User: The target is a 4Fe-4S ferredoxin-type domain-containing protein from an unclassified Oscillibacter: MKRSDYLKLCVSAAMLTYRKPKVLYAGIEYYPEGYEMRFDKSGKAIHTAILRDCAKKNCLFYCPLKKVQEVARDE

The starting antibody Fv is: VH: EVQLVESGGGLVQPGGSLKLSCAASGFTISTRSIHWVRQASGKGLEWVGRIRSKLRGSATAYAASMRGRLTISRDDSKNTAFLQMNSLKSDDTAMYYCVILSYVKGGQWGQGTLVTVSS VL: DIVMTQSPLSLSVTPGEPASISCRSSQSLVHSNGKNDLEWYLQKPGQSPQPLIYLDSNRASGVPDRFSGSGSGTDFTLKIIRVEAEDAGTYYCMQNLQGLPTFGQGTRLEIK

The predicted pose of the binder on its target:
């Protein structure tokens, strides 16, 4: 996903309780919780999505943002 | 850039059949419901059906007015959805749109493809 | 089917003045979690519809903040604080409760 789209999706997920936004990562749906940017040793930006498990709400997953897909609003 | 492009419209005689395509670019449709909406010239918008993602069993639903005459399908490998229309009537003459519902960009519509049913 | 009824069907507004469009559903659109599955679209002449509002009050990306949606249950309103010439077109409400969308009949907005 693009960073700007993902960040707006995180805001929507924080504000909504009905049709709460979901994303797909590695075949599993998650709630988008947050975002992290770091730089590698060559100075390249590494974009990380922070995802919340839909079933185990205390569990967070860190994954590459480029591997995250938006689930449609009415799915 | 997110884009939906409908194609396959044209002139068809009453009782005929037509298959429309909805090709997506700039995103993948595999996690999306694809809706079809039509608009007769000078008239309002009418939902005709949709197909859900494979994760939702590709479940279809159709407007009651279209019952038994439509089949919606998808090919995620081609990033394309389809609307098969059968037993076409003159009142099926309309612009046909495909639509996805996104959080960030809202409902995204293609430019439409014109279907004309006339003898 | 959930019937969506818009009023007025036509509206003529002086530039810079407010506009208000109503949409009423034949049954409640409220979900137990407080948001309504109601959307607003603008169709400019010769164009496909463009999104304005989703889930009754959320502006789609790139929509000016002069547009706002409100309401609950069966009664919904789209407001434009100061109408501009580019706002001309036909406005539609749409419900998507249970994944079976229906549209209002449309409201034509003309600029004086």
């Amino acid at each position: 996903m693009k960073r700007s789209d993902y960040l707006k999706l995180c805001v929507s997920a924080a504000m909504l309780t009905y049709r709460k936004p979901k994303v797909l990562y590695a075949g599993i749906e998650y709630y988008p919780e947050g975002y992290e940017m770091r730089f590698d040793k060559s100075g390249k930006a590494i974009h990380t999505a922070i995802l919340r498990d839909c079933a185990k709400k205390n569990c967070l997953f860190y994954c590459p943002l480029k591997k995250v897909q938006e689930v449609a609003r009415d799915e | 850039e997110v884009q939906l492009v409908e194609s396959g419209g044209g002139l068809v005689q009453p009782g005929g059949s037509l298959k429309l395509s909805c090709a997506a670019s700039g995103f993948t449709i595999s996690t999306r419901s694809i809706h079809w909406v039509r608009q007769a010239s000078g008239k309002g918008l009418e939902w005709v059906g949709r197909i859900r993602s494979k994760l939702r069993g590709s479940a279809t639903a159709y407007a009651a007015s279209m019952r038994g005459r439509l089949t919606i399908s998808r090919d995620d490998s081609k990033n394309t959805a389809f609307l098969q229309m059968n037993s076409l009537k003159s009142d099926d003459t309309a612009m046909y749109y495909c639509v996805i519902l996104s959080y960030v960009k809202g409902g995204q519509w293609g430019q439409g493809t014109l279907v004309t049913v006339s003898s | 089917d959930i019937v969506m009824t818009q009023s007025p069907l036509s509206l003529s507004v002086t530039p810079g003045e407010p506009a208000s469009i109503s949409c009423r559903s034949s049954q409640s659109l409220v979900h137990s979690n407080g948001k309504n599955d109601l959307e607003w679209y603008l169709q400019k002449p010769g164009q496909s519809p463009q999104p304005l509002i989703y889930l009754d009050s959320n502006r789609a990306s790139g929509v000016p903040d002069r547009f706002s949606g409100s309401g609950s249950g069966t009664d919904f309103t789209l407001k434009i604080i100061r109408v501009e010439a580019e706002d001309a077109g036909t406005y539609y409400c749409m419900q998507n409760l249970q994944g079976l969308p229906t549209f209002g009949q449309g409201t034509r907005l003309e600029i004086k």

Where does it sit?

Reply: It is modelled against the target's tail, Gln69 to Glu75, and the loop around Tyr18 and Arg19. All structures and effects here come from computation, not experiment. Antibody residues are marked HC (heavy chain) or LC (light chain) and numbered sequentially along each; unmarked residues are the target's.

User: HC Arg32, in CDR-H1, touches Glu70 and Ala72 and hydrogen-bonds to the Glu70 backbone. What happens to binding if we go with HC Arg32His?

Reply: It is predicted to improve. Histidine keeps only the Ala72 contact, while HC Val104 picks up Leu9. A compact ring may fit better beside the tail, though the contacts don't clearly explain the gain. This mutant becomes the parent sequence.

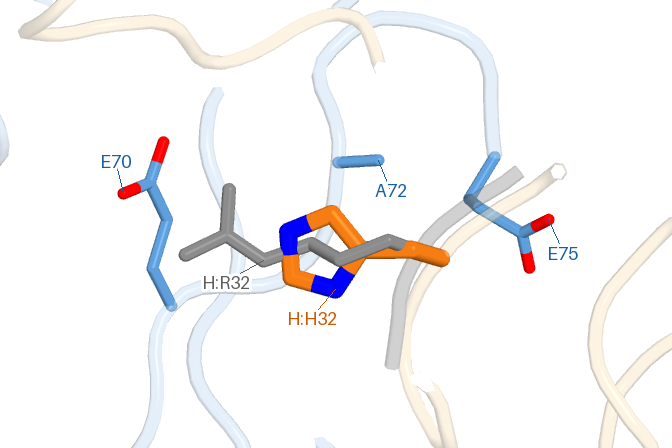
HC Arg32His, with the old side chain gray, the new one orange, and target Glu70, Ala72 and Glu75 blue. Each close-up shows one of several predicted models, with close polar atoms joined by dashes; the discussion ignores those that don't recur across predictions.

User: HC Ser33 and HC Ser53 hydrogen-bond to Glu75, HC Ser102 bonds to Glu70 and Arg73, and LC Leu55 grazes Leu16 and Arg19. Can I order HC Ser33Phe + HC Ser53Ile + HC Ser102Gly + LC Leu55Val without worrying about losing binding?

Reply: No, predicted binding drops sharply, and no reliable pose emerges. Replacing the hydroxyls around Glu75 with bulky hydrophobic groups could leave its carboxylate unsatisfied, but no single substitution can be blamed.

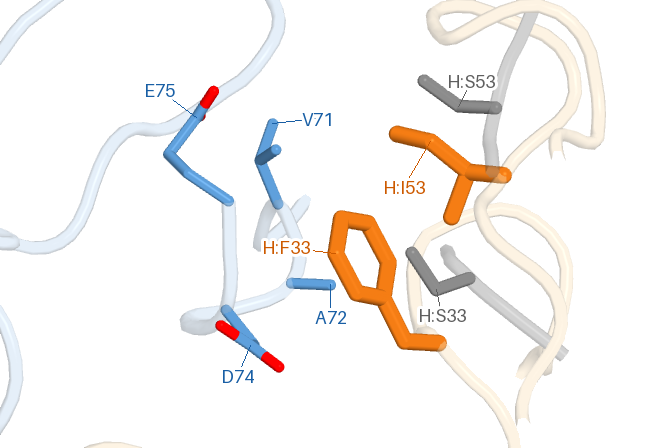
HC Ser33Phe + HC Ser53Ile beside Asp74 and Glu75.

User: HC Tyr103, in CDR-H3, lies against Leu9, Pro21 and Arg73 and hydrogen-bonds to Arg19 and Glu70. HC His32 touches Ala72, HC Ser33 holds Glu75, and LC Asn33 bonds to Thr17. Would HC His32Arg + HC Ser33Ile + HC Tyr103Gly + LC Asn33Asp disrupt binding?

Reply: Yes, modelled binding is severely disrupted, leaving the antibody's placement uncertain. Removing a ring that bridges loop and tail is one plausible cause.

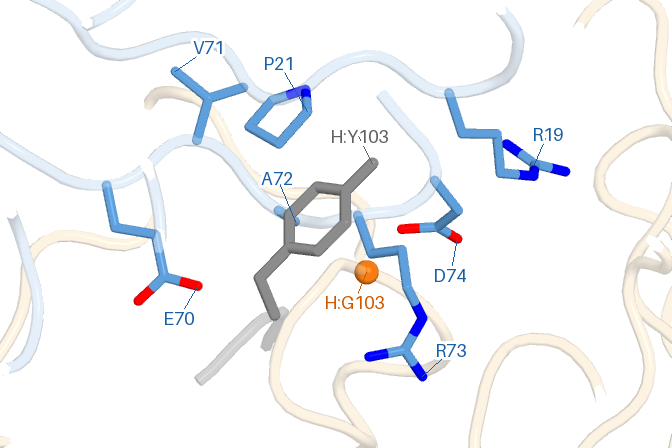
HC Tyr103Gly laid onto the earlier pose, near Arg19, Pro21 and Arg73.

User: Is LC Asn33Asp alone, at that Thr17 contact, a gain-of-affinity substitution?

Reply: No, predicted affinity is about unchanged. The aspartate meets Tyr18 and forms a salt bridge with Arg19, but LC Asp37 loses Tyr18 and LC Asn96 loses Arg19, so the effects may cancel. The parent sequence stays.

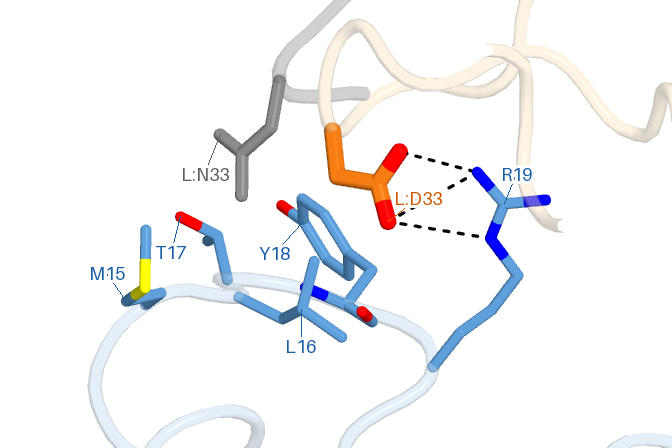
LC Asn33Asp beside Thr17, Tyr18 and Arg19.

User: HC Gly107 skims Arg73, LC Tyr54 rests on it, and LC Asn33 and LC Asn96 bond to Thr17 and Arg19 respectively. What happens with HC Gly107Val + LC Asn33Pro + LC Tyr54Val + LC Asn96Thr?

Reply: Nothing really; computed binding is roughly unchanged, so none is kept. Neither valine makes steady contact and the proline only brushes Thr17. A new hydrogen bond from LC Thr96 to Arg73 may offset the losses.

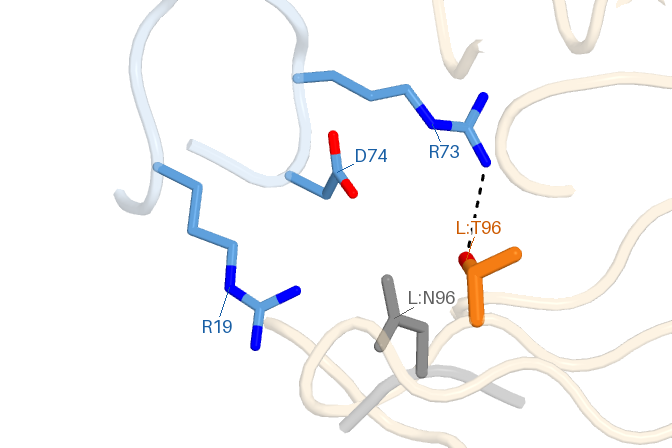
LC Asn96Thr with Arg19, Arg73 and Asp74.

User: LC Asn96 bonds to Arg19 through its own backbone. Can I order LC Asn96Leu without losing binding?

Reply: Yes, binding is expected to hold steady. That bond needs no amide side chain and survives. Leucine adds contact with Asp74 without evident benefit, and the parent sequence stands.

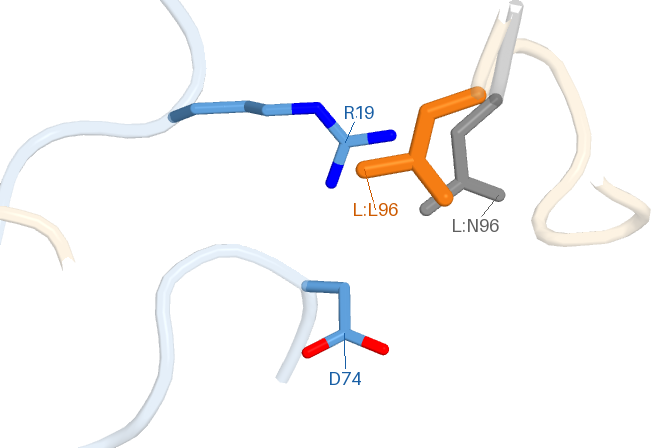
LC Asn96Leu with Arg19 and Asp74.

User: HC Tyr103 bridges loop and tail, HC Gly106 grazes Arg73, and LC Asn33 bonds to Thr17. Would HC Tyr103His + HC Gly106Leu + LC Asn33Asp disrupt binding?

Reply: Yes, the prediction is far worse, with no dependable structure. Since LC Asn33Asp is neutral alone, suspicion falls on the HC substitutions.

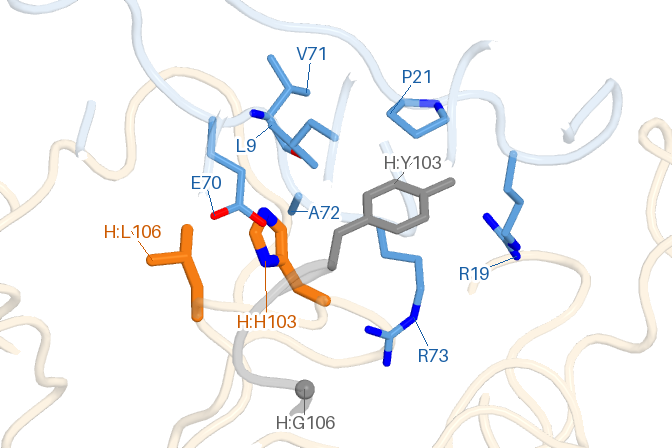
HC Tyr103His + HC Gly106Leu laid onto the earlier pose, near Leu9, Pro21 and Arg73.

User: HC Thr31 nestles against Leu24 and Val71 and hydrogen-bonds to the Glu70 and Ala72 backbones. Is HC Thr31Met a gain-of-affinity substitution?

Reply: No, it greatly reduces predicted affinity, and the new contacts cannot be trusted. Methionine lacks a hydroxyl for the Glu70 backbone and is probably too long for this spot.

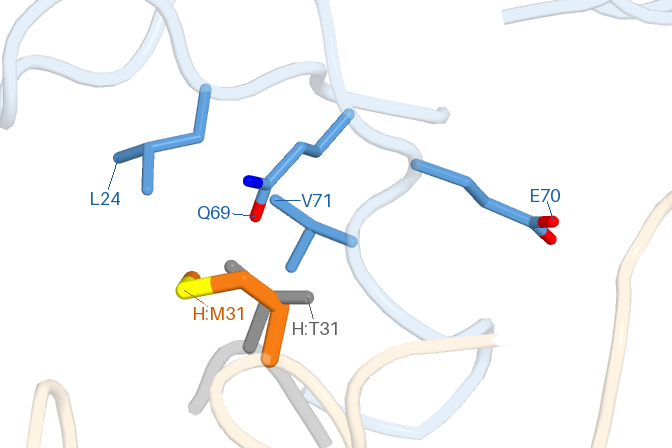
HC Thr31Met with Leu24, Glu70 and Val71.

User: HC Ser30 brushes Gln69, HC Ser102 bonds to Glu70 and Arg73, HC Gly106 skims Arg73, and LC Asn96 bonds to Arg19. What happens if we go with HC Ser30Asn + HC Ser102Gln + HC Gly106Leu + LC Asn96Leu?

Reply: Predicted binding improves, making this the parent sequence. HC Asn30 hydrogen-bonds to Gln69, HC Gln102 lies against Glu70, and both leucines touch the target only lightly. Elsewhere, HC Leu55 gains Leu24 while LC Asp37 loses Tyr18. The longer amides may reach the tail better, though neither is tested alone.

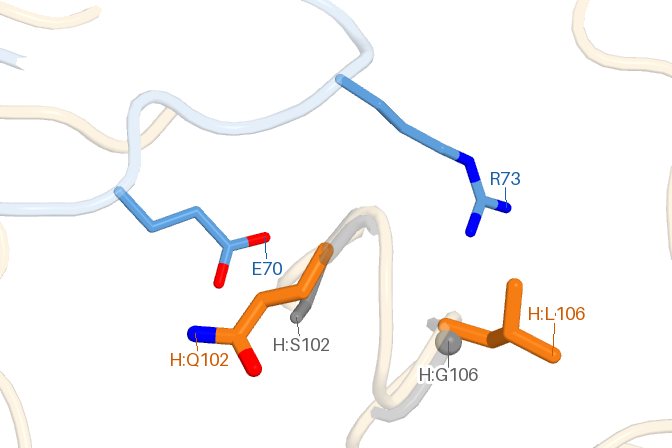
HC Ser102Gln + HC Gly106Leu with Glu70 and Arg73.

User: HC Asn30, HC His32 and HC Gln102 now meet Gln69, Ala72 and Glu70 respectively, and HC Tyr103 still spans loop and tail. Can I safely order HC Asn30Ser + HC His32Arg + HC Gln102Thr + HC Tyr103Asn?

Reply: No, binding is expected to fall steeply. The pose shifts, HC Ser30 lets go of Gln69, and the other new residues make only glancing contacts. Undoing earlier substitutions and losing the aromatic ring may both contribute.

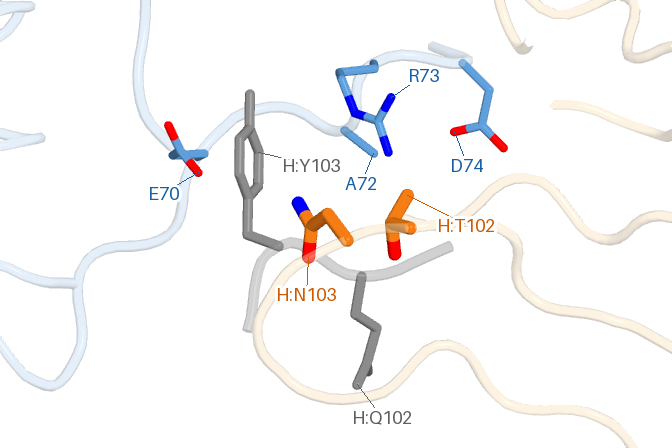
HC Tyr103Asn + HC Gln102Thr near Glu70 and Arg73, with the old binder laid onto the new pose.

User: HC Leu101 pairs backbones with Arg73 and touches Asp74, HC Asn30 bonds to Gln69, and HC Thr31 sits against Leu24 and Val71. Would HC Asn30Leu + HC Thr31Phe + HC Leu101Asp disrupt binding?

Reply: Yes, computed binding is much weaker, with no settled arrangement. Phenylalanine may crowd the threonine's site as methionine seems to, and the aspartate could repel Asp74.

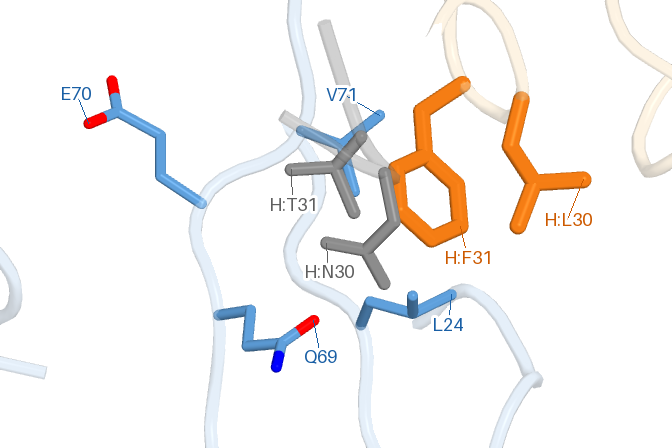
HC Thr31Phe + HC Asn30Leu with Leu24, Gln69 and Val71.

User: HC Thr28 bonds to Gln69, HC Leu101 and HC Tyr103 both contact Arg73, and LC His31 rests on Tyr18. Does HC Thr28Leu + HC Leu101Ile + HC Tyr103Glu + LC His31Tyr gain affinity?

Reply: No, predicted affinity is far lower, and the pose is unresolved. A carboxylate would probably suit nonpolar Leu9 and Pro21 poorly, although the other substitutions may also hurt.

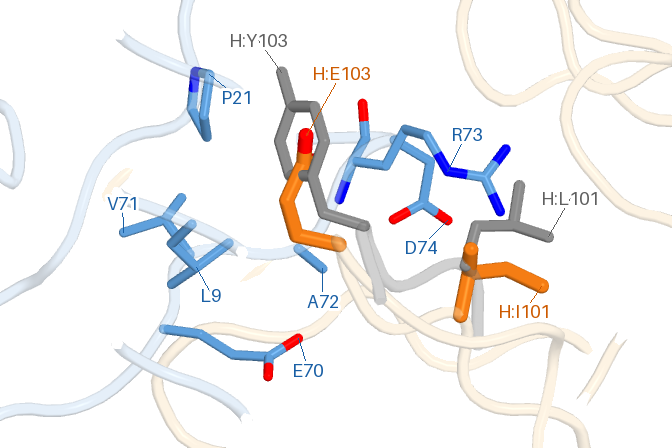
HC Tyr103Glu + HC Leu101Ile with Leu9, Pro21 and Arg73.

User: HC Thr31 grips the tail's backbone, HC Ser53 bonds to Glu75, and LC Asn33 now leans on Tyr18. What happens with HC Thr31His + HC Ser53Tyr + LC Asn33Trp?

Reply: Modelled binding gets much weaker, without a credible pose to inspect. Each small polar residue becomes a ring, so crowding and lost hydrogen bonds are plausible.

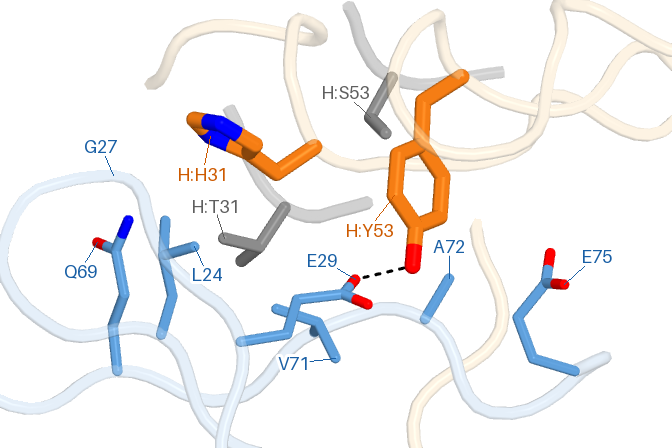
HC Thr31His + HC Ser53Tyr with Leu24, Val71 and Glu75.

User: HC Ser33 bonds to Glu75, while LC His31 and LC Asn33 touch Tyr18. Can I order HC Ser33Thr + LC His31Asn + LC Asn33Asp without losing binding?

Reply: Yes, binding is predicted to improve, and this becomes the parent sequence. HC Thr33 keeps the Glu75 bonds and adds contact with Asp74, while HC Arg52 gains bonds to both residues' backbones. LC Asn31 retains Tyr18, and LC Asp33 lies along Leu16 to Tyr18, hydrogen-bonding to Thr17 and Tyr18. Threonine plausibly adds packing while preserving the hydroxyl. Given the earlier neutral result for LC Asn33Asp, any benefit from it probably depends on context.

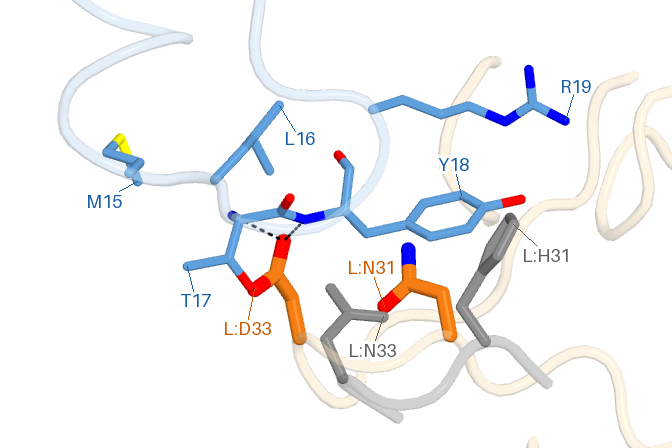
LC Asn33Asp + LC His31Asn with Leu16, Thr17 and Tyr18.

User: HC Thr28 bonds to Gln69, HC Tyr103 now bonds to the Lys20 backbone too, and HC Lys105 grazes Asp5. Would HC Thr28Ser + HC Tyr103His + HC Lys105Arg disrupt binding?

Reply: Yes, a large loss is predicted, with no trustworthy geometry. The serine and arginine are conservative replacements, making the histidine the likelier cause.

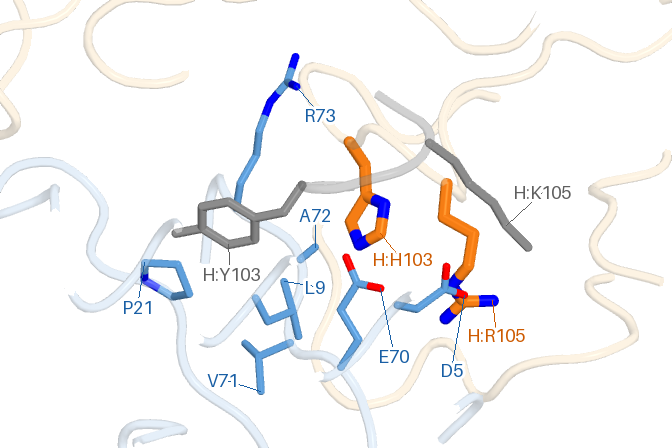
HC Tyr103His + HC Lys105Arg laid onto the earlier pose, near Asp5, Leu9 and Pro21.

User: HC Tyr103 sits among Leu9, Arg19, Pro21 and Arg73. Is HC Tyr103His alone a gain-of-affinity substitution?

Reply: No, by itself it sharply reduces predicted affinity and leaves the pose uncertain. Histidine is probably too small and polar to fill that space, and too short to reach the loop backbone as tyrosine's hydroxyl can.

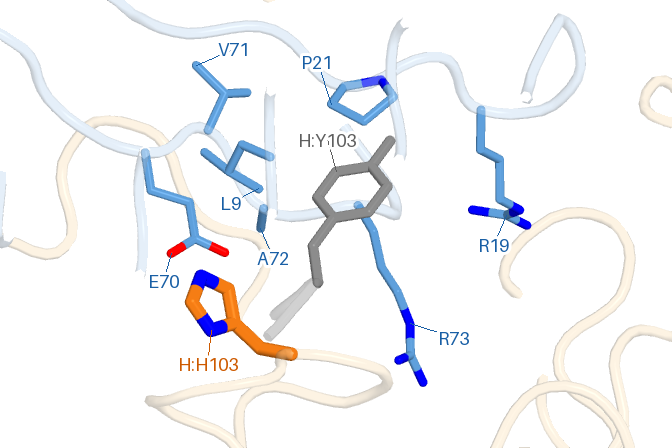
HC Tyr103His laid onto the earlier pose, near Leu9, Arg19, Pro21 and Arg73.

User: Which design comes out best?

Reply: The one carrying HC Ser30Asn + HC Arg32His + HC Ser33Thr + HC Ser102Gln + HC Gly106Leu + LC His31Asn + LC Asn33Asp + LC Asn96Leu: VH: EVQLVESGGGLVQPGGSLKLSCAASGFTINTHTIHWVRQASGKGLEWVGRIRSKLRGSATAYAASMRGRLTISRDDSKNTAFLQMNSLKSDDTAMYYCVILQYVKLGQWGQGTLVTVSS VL: DIVMTQSPLSLSVTPGEPASISCRSSQSLVNSDGKNDLEWYLQKPGQSPQPLIYLDSNRASGVPDRFSGSGSGTDFTLKIIRVEAEDAGTYYCMQLLQGLPTFGQGTRLEIK

Its predicted binding is far better than the starting design's, with moderate confidence in the interface.

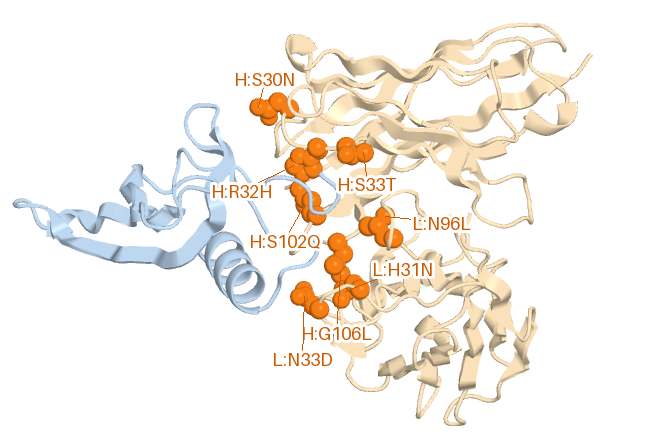
The final complex, with the target pale blue, the binder pale orange and substituted side chains as orange spheres.

User: What does this target want from a binder?

Reply: The predictions most clearly favor tyrosine at HC 103, bridging loop and tail, and threonine at HC 31, against the tail's backbone. Histidine is preferred to arginine at HC 32. Combined mutants suggest small hydroxyl side chains at HC 33 and HC 53 for Glu75, and a hydrogen-bonding partner for Gln69 at HC 30.

In the final model, HC Leu101 pairs with the Arg73 backbone, and charges are matched: LC Asp37 with Arg19, LC Glu39 with Arg73, and HC Arg56 with Glu29 and Glu75, though no mutant tests these salt bridges. LC 33 and LC 96 tolerate variety. The predictions favor avoiding bulk at HC 31, HC 33 and HC 53, and smaller or charged replacements for HC Tyr103.